Scientist: The target is a CSD domain-containing protein from Bacteroidota, and the binder is an antibody Fv.

Target: MWLKKVVNYFTGEDESFEKKGKVKFFNRKRGYGFIEPENMDRDVFVHVTSLEDKISKGDEVAFEVEASDKGLEARKVRLI

Starting design: VH: QVQLVQSGAEVKKPGASVKVSCKGSGYTFTQHNIHWVRQAPGQRLEWIGEIHVYLRTPKYNQKFKGRVTLTVDISASTAYMELSSLRSEDTAVYYCAREKYTDDIPLDIWGQGTLVTVSS VL: DVVMTQSPLSLPVTPGEPASISCRSSQSLLDSDGFTGLNWYLQKPGQSPQLLIYGVSNRASGVPDRFSGSGSGTDFTLKISRVEAEDVGVYYCMQSLQLPFTFGQGTKVEIK

In silico complex, binder last:
């Protein structure tokens, strides 16, 4: 509860505008993974350079989605 | 039902090139890597290279650098290995194999192999 | 390149008896995260290699529990507690710590 309160204060809005999802897997050795978003039917690629927190399989995360010629990519990935 | 299905056997002359295909099914193709390994008659298995399927970025065994090219066609769920400037010592069975990122399992599923014979 | 050395290279067995295969690496296979990149494959006659054991001791899906792996650092062992006729073929250890991945010479297991 306290953490959500702090996040809402700094962003000025509920994080419902950002995408949320569950880490499907993240391979630390290779530096890549995929996120299974709540409200999307496609998994989203995540590179280690786009992480704000360390993540593992099953973690719940918030992130922004960018489209690229390779597919959907996550940015600013953080634990929630 | 996860499988990798490779193209058929090839007979080539020295100096030619060969391109072997590897079609993945039963899993999300872009979420796992494809590796290539060969086995010459009576020899141990030899790693050729890998390709990150999503990023399309290959890494090669230095022994093959300059002669091997790894590519993918995401829309066809197919990886390719092309080996150029063939020599008789390139006669081998060529395998594709999947690296499963989800559980950090190397080479968990293998194709059936493709015999490439190089003879004059 | 990491050199992988297996012994024995030929292993005649009687069905129902145990078998043991050794694999030694030229350097430690332990990474900075505490994982050990040592894996075992079986290539049955006329077939592609199949994964038996990954990460020293983890059985791949569908692999019978008579197969077990152990070891650390540079010394590893695959054990078959009771060999069955379908276990014949060539067993390979493989290191996945670093590229290129490298395989042992193979151990041919056959019924005597």
């Amino acid at each position: 509860m306290w953490l959500k309160k702090v996040v809402n204060y700094f962003t000025g809005e509920d994080e419902s505008f950002e995408k949320k999802g569950k880490v499907k897997f993240f391979n630390r050795k290779r530096g890549y993974g995929f996120i299974e978003p709540e409200n999307m039917d496609r998994d989203v690629f995540v590179h280690v350079t786009s992480l704000e927190d360390k993540i593992s399989k099953g973690d719940e995360v918030a992130f922004e989605v960018e489209a690229s010629d390779k597919g959907l990519e996550a940015r600013k990935v953080r634990l929630i | 039902q996860v499988q990798l299905v490779q193209s058929g056997a090839e007979v080539k002359k020295p100096g030619a090139s060969v391109k072997v295909s590897c079609k993945g099914s039963g899993y999300t193709f872009t979420q796992h890597n494809i590796h290539w390994v060969r086995q010459a008659p009576g020899q141990r298995l030899e790693w050729i290279g890998e390709i990150h399927v999503y990023l399309r970025t290959p890494k090669y065994n230095q022994k093959f650098k300059g002669r091997v090219t790894l590519t993918v066609d995401i829309s066809a769920s197919t990886a390719y290995m092309e080996l150029s400037s063939l020599r008789s010592e390139d006669t081998a069975v060529y395998y594709c194999a999947r690296e499963k990122y989800t559980d950090d399992i190397p080479l968990d599923i293998w194709g059936q192999g493709t015999l490439v014979t190089v003879s004059s | 390149d990491v050199v992988m050395t297996q012994s024995p290279l030929s292993l005649p067995v009687t069905p129902g008896e145990p078998a043991s295969i050794s694999c030694r690496s030229s350097q430690s296979l332990l990474d900075s995260d505490g994982f050990t990149g040592l894996n075992w494959y079986l290539q049955k006659p006329g077939q592609s290699p199949q994964l038996l054991i990954y990460g020293v001791s983890n059985r791949a899906s569908g692999v019978p529990d008579r197969f077990s792996g152990s070891g650390s650092g540079t010394d590893f062992t695959l054990k078959i507690s009771r060999v069955e006729a379908e276990d014949v073929g060539v067993y390979y250890c493989m290191q996945s710590l670093q590229l290129p991945f490298t395989f042992g010479q193979g151990t041919k297991v056959e019924i005597k």

How does this design sit?

Colleague: All structures and binding outcomes here are predictions, untested by experiment. Numbering runs sequentially along each chain, without an antibody scheme.

The heavy-chain loops cover the target's aromatic strand residues Phe25, Tyr32, Phe34 and Phe45. Beside these, target loop residue Arg30 forms salt bridges with heavy-chain Glu50 and Glu99, but also lies near the like charge of heavy-chain Lys59. The light chain reaches target Lys29.

Scientist: What does heavy-chain p.Leu55Phe/light-chain p.Phe101Tyr do to complex formation?

Colleague: It is predicted to be strongly disfavoured. Heavy-chain Leu55, in CDR-H2, rests against target Tyr32, Phe45 and Lys70, while light-chain Phe101, in CDR-L3, only grazes target Arg30. The mutant has no reliable modelled placement, and this pair alone cannot show which mutation is responsible.

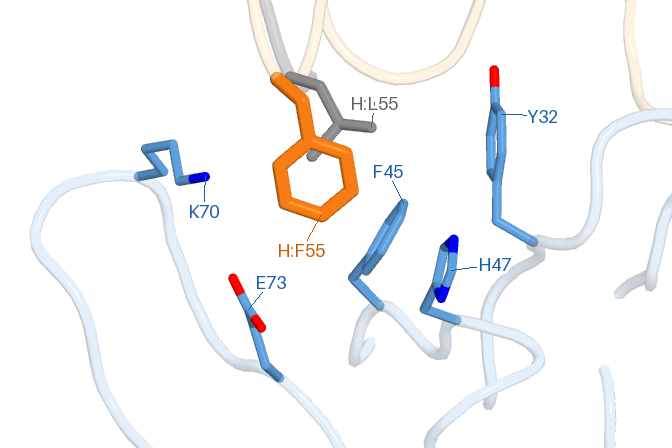
Heavy-chain p.Leu55Phe is shown with the old side chain gray, the new one orange, and target residues including Tyr32, Phe45 and Lys70 blue. These views use one predicted model apiece and draw its polar contacts as dashes; some don't hold up in repeat predictions, and the text doesn't count them.

Scientist: With heavy-chain p.Leu55Phe alone, is the binder worse than the starting design?

Colleague: Yes, it is predicted to bind worse. Its placement is again uncertain, but a rigid ring may fit poorly where leucine nestles among the target's aromatics. The milder decline suggests that the light-chain mutation adds harm in the pair. The starting design remains the current lead.

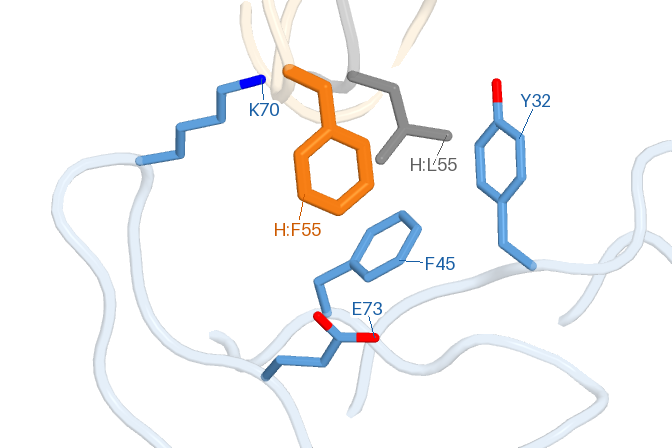
Heavy-chain p.Leu55Phe is shown with target Tyr32, Phe45, Lys70 and Glu73.

Scientist: If heavy-chain p.Tyr54Leu were built, would it beat the current lead?

Colleague: Probably not; it is expected to fall short. This CDR-H2 tyrosine lies against target Phe34, Phe45 and Lys70. Leucine's contacts cannot be assigned reliably, but hydrophobicity alone seems a poor substitute for the broad ring.

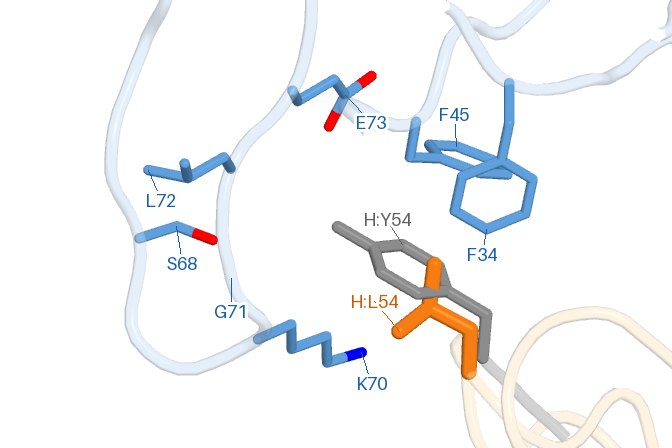
Heavy-chain p.Tyr54Leu appears near target Phe34, Phe45 and Lys70.

Scientist: What is the prediction for heavy-chain p.Asn33Phe?

Colleague: Complex formation is predicted to be favoured. The CDR-H1 asparagine hardly reaches target Arg30, whereas phenylalanine settles against both Arg30 and Tyr32, plausibly filling spare space. Target Arg30 also loses its contact with heavy-chain Tyr101 and is no longer close to heavy-chain Lys59, which may ease repulsion. This mutant becomes the current lead.

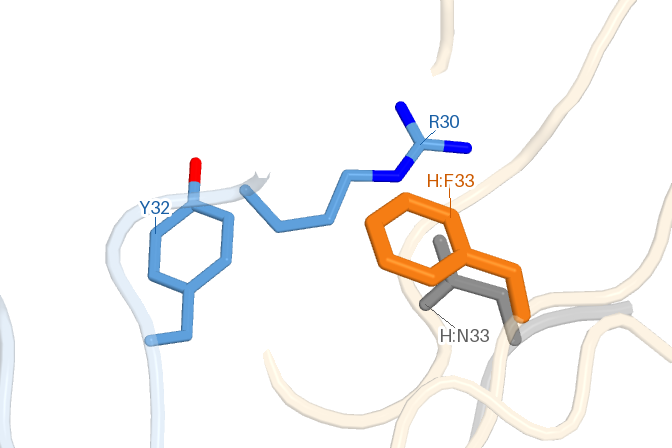
Heavy-chain p.Asn33Phe is shown with target Arg30 and Tyr32.

Scientist: Does heavy-chain p.Tyr54Glu make a worse binder than that lead?

Colleague: Yes, predicted binding is far worse. In the current lead, the tyrosine meets target Phe34, Phe45 and Lys70 and hydrogen-bonds to the backbone of target Leu72. Glutamate yields no dependable arrangement. Replacing a ring with a charge beside phenylalanines is probably costly, even with a lysine nearby.

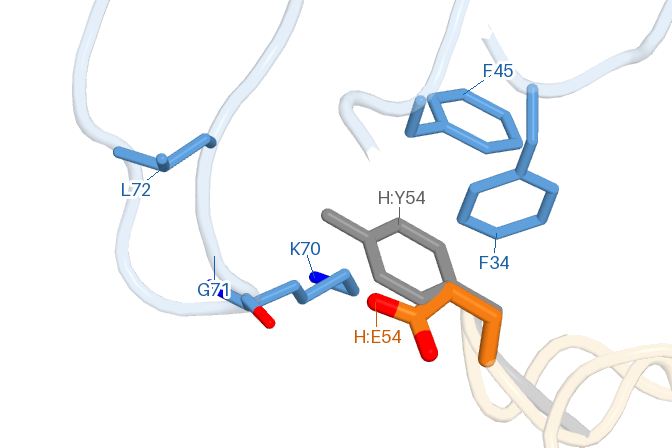
Heavy-chain p.Tyr54Glu is laid onto the earlier design's pose, near target Phe34, Phe45, Lys70 and Leu72.

Scientist: Would heavy-chain p.Tyr101Arg outdo the current lead?

Colleague: Probably not; it is expected to fall far short. This CDR-H3 tyrosine leans on target Phe25, Asn27 and Tyr32, with a backbone hydrogen bond to Asn27. The mutant cannot be placed with confidence, but arginine may suffer from bringing positive charge near target Arg30.

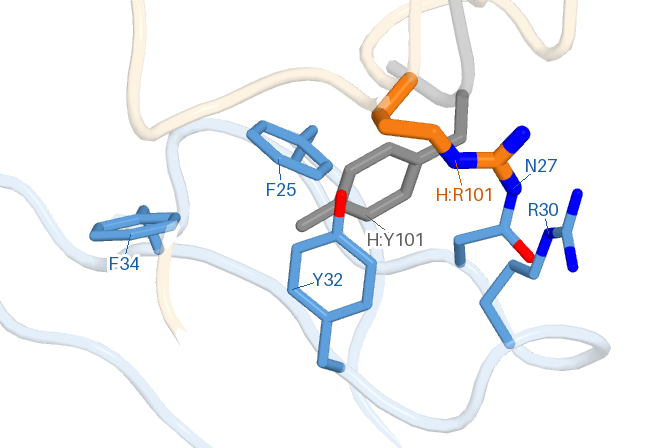
Heavy-chain p.Tyr101Arg appears with target Phe25, Asn27, Arg30 and Tyr32.

Scientist: How does heavy-chain p.Lys100Ser affect complex formation?

Colleague: It is predicted to leave it essentially unaffected. Neither residue at this CDR-H3 position holds a lasting contact with the target. The backbone hydrogen bond from light-chain Ser96 to target Lys29 disappears, apparently at little cost. The current lead keeps its lysine.

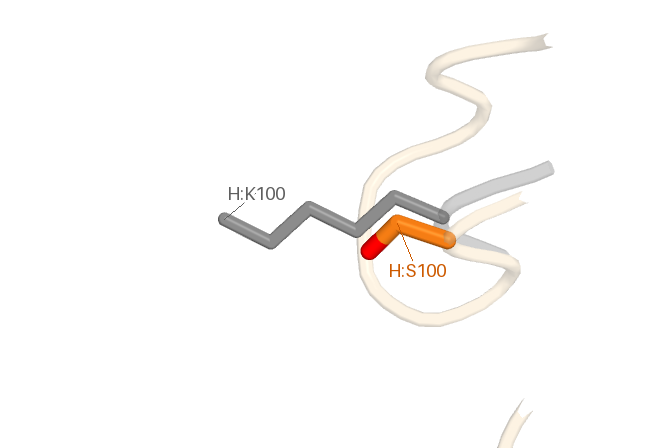
Heavy-chain p.Lys100Ser is shown with no target residue close enough to draw.

Scientist: Is the binder worse after heavy-chain p.Tyr101Thr/light-chain p.Ser96Gln?

Colleague: No, it is predicted to bind far better. Threonine keeps the backbone hydrogen bond to target Asn27 and the contacts with Asn27 and Tyr32, while trading Phe25 for Arg30. In CDR-L3, glutamine loses serine's backbone bond to target Lys29 and finds no stable partner. Heavy-chain Gln31 also gains a backbone hydrogen bond to target Tyr32.

A smaller residue at heavy-chain 101 may let the loops seat better, although neither mutation is isolated here. Both pass into the current lead.

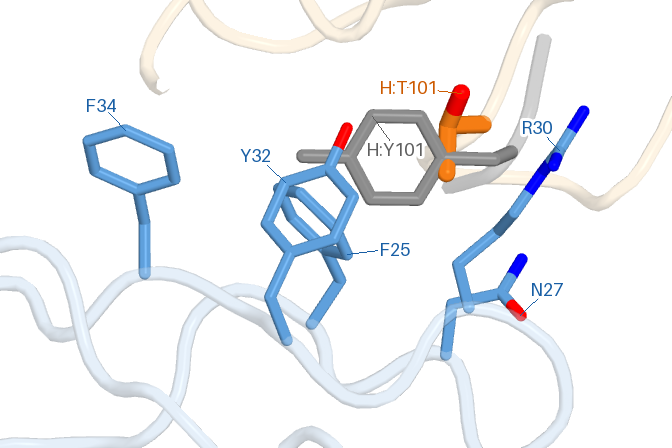
Heavy-chain p.Tyr101Thr is shown with target Phe25, Asn27, Arg30 and Tyr32.

Scientist: Suppose heavy-chain p.Thr101Asn were built on that. Would it beat the current lead?

Colleague: Most likely, yes; predicted binding improves. Asparagine retains the backbone bond to target Asn27 and gives up packing against Asn27 and Arg30. It still lies against target Tyr32 and now hydrogen-bonds to it, suggesting that a compact amide suits this polar edge of the aromatic patch. This is now the current lead.

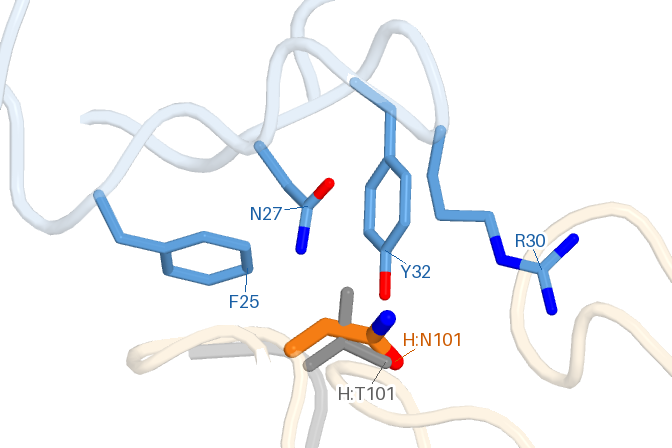
Heavy-chain p.Thr101Asn appears with target Phe25, Asn27, Arg30 and Tyr32.

Scientist: What outcome is expected for heavy-chain p.Tyr54Asn/light-chain p.Gln96Ser?

Colleague: Complex formation is predicted to be strongly disfavoured. The heavy chain loses the tyrosine that meets target Phe34, Phe45, Lys70 and Leu72, while the replaced light-chain glutamine has no persistent contact. No trustworthy pose emerges. Losing the ring is a plausible cause, given the other mutants there, but the effects are not separated.

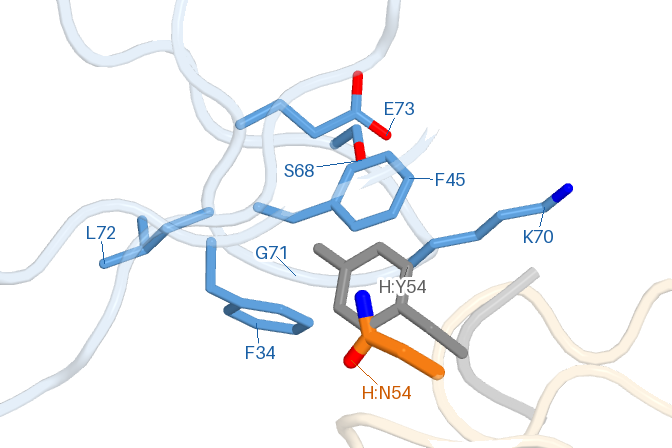
Heavy-chain p.Tyr54Asn is shown with target Phe34, Phe45, Lys70 and Leu72.

Scientist: Is heavy-chain p.His52Met worse than the current lead?

Colleague: Yes, its modelled binding is worse. At this CDR-H2 position, histidine and methionine both sit against target Tyr32, so the contacts do not explain the difference.

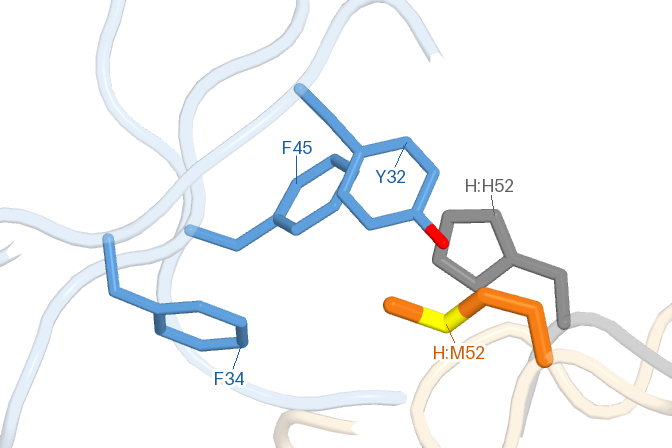
Heavy-chain p.His52Met appears with target Tyr32, Phe34 and Phe45.

Scientist: Would heavy-chain p.His52Asn beat the current lead?

Colleague: Probably not; it is predicted to fall far short. Asparagine also touches target Tyr32. Heavy-chain Asn101 gains packing and a hydrogen bond with target Asn27, but heavy-chain Gln31 loses its backbone bond to target Tyr32. Histidine's ring may supply a shape that neither replacement reproduces.

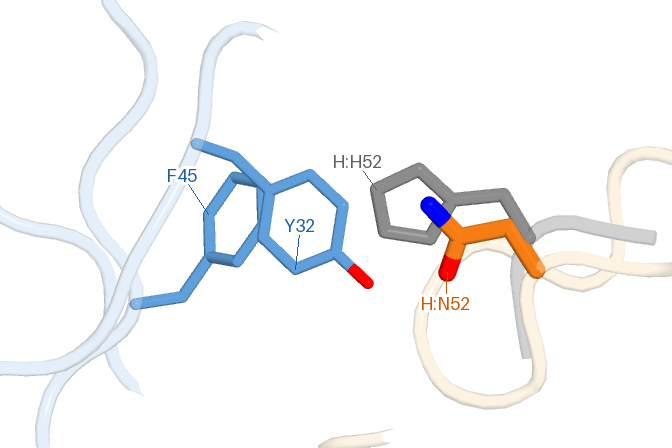
Heavy-chain p.His52Asn is shown with target Tyr32 and Phe45.

Scientist: What happens to complex formation with heavy-chain p.Leu55Asp/p.Arg56Pro?

Colleague: It is predicted to be heavily disfavoured. Aspartate exchanges leucine's contact with target Phe45 for packing and a salt bridge with target Lys70, and proline loses arginine's faint contact with that lysine. Heavy-chain Asn101 gains contacts with target Phe25 and Asn27, while heavy-chain Gln31 again loses its backbone bond to target Tyr32. Lost hydrophobic contact or a proline-constrained CDR-H2 could each outweigh the salt bridge.

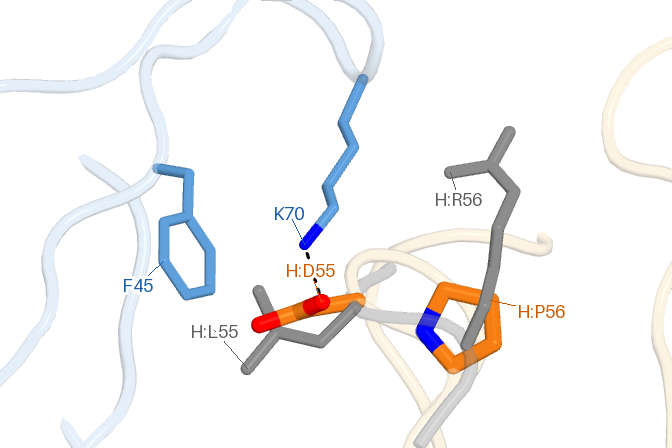
Heavy-chain p.Leu55Asp/p.Arg56Pro appears with target Phe45 and Lys70.

Scientist: Does heavy-chain p.Gln31Leu leave the binder worse than the current lead?

Colleague: Yes, computed binding is far worse. This CDR-H1 glutamine hydrogen-bonds to target Lys24 and Asp43, makes the backbone bond to Tyr32, and rests on Lys24, Phe25 and Phe34. Leucine keeps only the phenylalanine contacts. Its side chain cannot hydrogen-bond, which probably explains the loss, despite added contact between heavy-chain Asn101 and target Asn27.

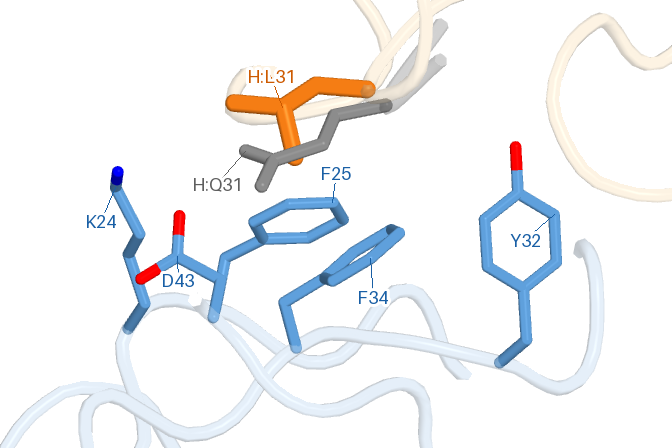
Heavy-chain p.Gln31Leu is shown with target Lys24, Phe25, Tyr32, Phe34 and Asp43.

Scientist: If light-chain p.Phe35Trp were built, would it beat the current lead?

Colleague: Probably not; they are predicted to be about even. Either ring at this CDR-L1 position merely brushes target Lys29, so the extra bulk seems to add nothing. Phenylalanine stays.

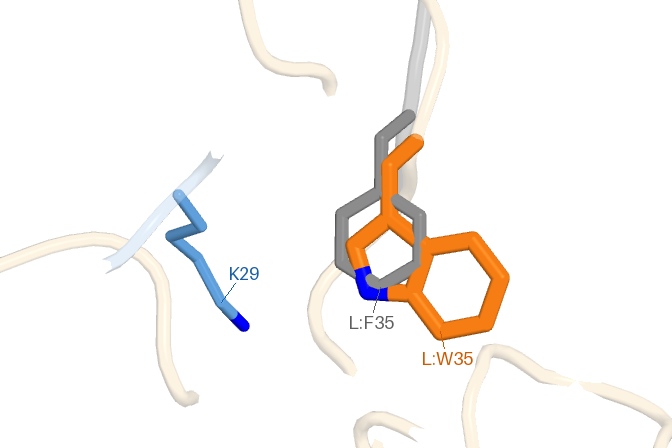
Light-chain p.Phe35Trp appears beside target Lys29.

Scientist: Which design is best overall?

Colleague: The one carrying heavy-chain p.Asn33Phe/p.Tyr101Asn and light-chain p.Ser96Gln. It is predicted to bind far better than the starting design, with a confidently modelled interface.

Final design: VH: QVQLVQSGAEVKKPGASVKVSCKGSGYTFTQHFIHWVRQAPGQRLEWIGEIHVYLRTPKYNQKFKGRVTLTVDISASTAYMELSSLRSEDTAVYYCAREKNTDDIPLDIWGQGTLVTVSS VL: DVVMTQSPLSLPVTPGEPASISCRSSQSLLDSDGFTGLNWYLQKPGQSPQLLIYGVSNRASGVPDRFSGSGSGTDFTLKISRVEAEDVGVYYCMQQLQLPFTFGQGTKVEIK

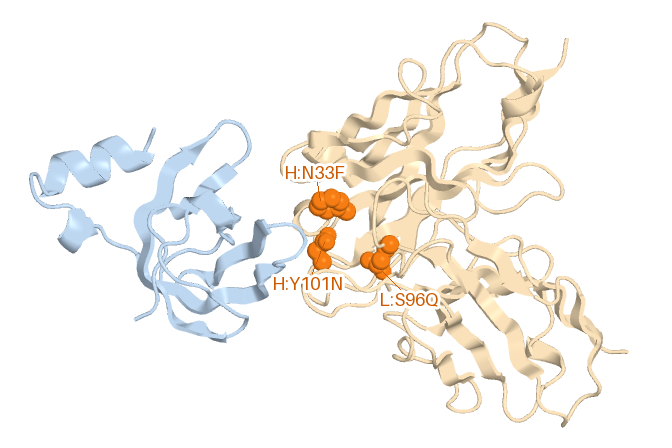
The whole final complex is shown with the target pale blue, the binder pale orange, and side chains differing from the start as orange spheres.

Scientist: What does this target want from a binder?

Colleague: The predictions favour covering its aromatic face with heavy-chain rings at Phe33, His52 and Tyr54, plus aliphatic Leu55. Around these, they favour neutral hydrogen-bonding side chains: heavy-chain Gln31 for target Lys24 and Asp43, and compact heavy-chain Asn101 for target Tyr32. Heavy-chain Glu50 and Glu99 pair with target Arg30, and heavy-chain Thr102 meets target Phe25, though no mutant probes them. The light chain makes little direct contact.

On the heavy chain, the predictions argue against removing the rings at 52 or 54, swapping the amide at 31 for leucine, or placing phenylalanine at 55 or arginine at 101. They also disfavour aspartate at 55 together with proline at 56, even though that mutant gains a salt bridge.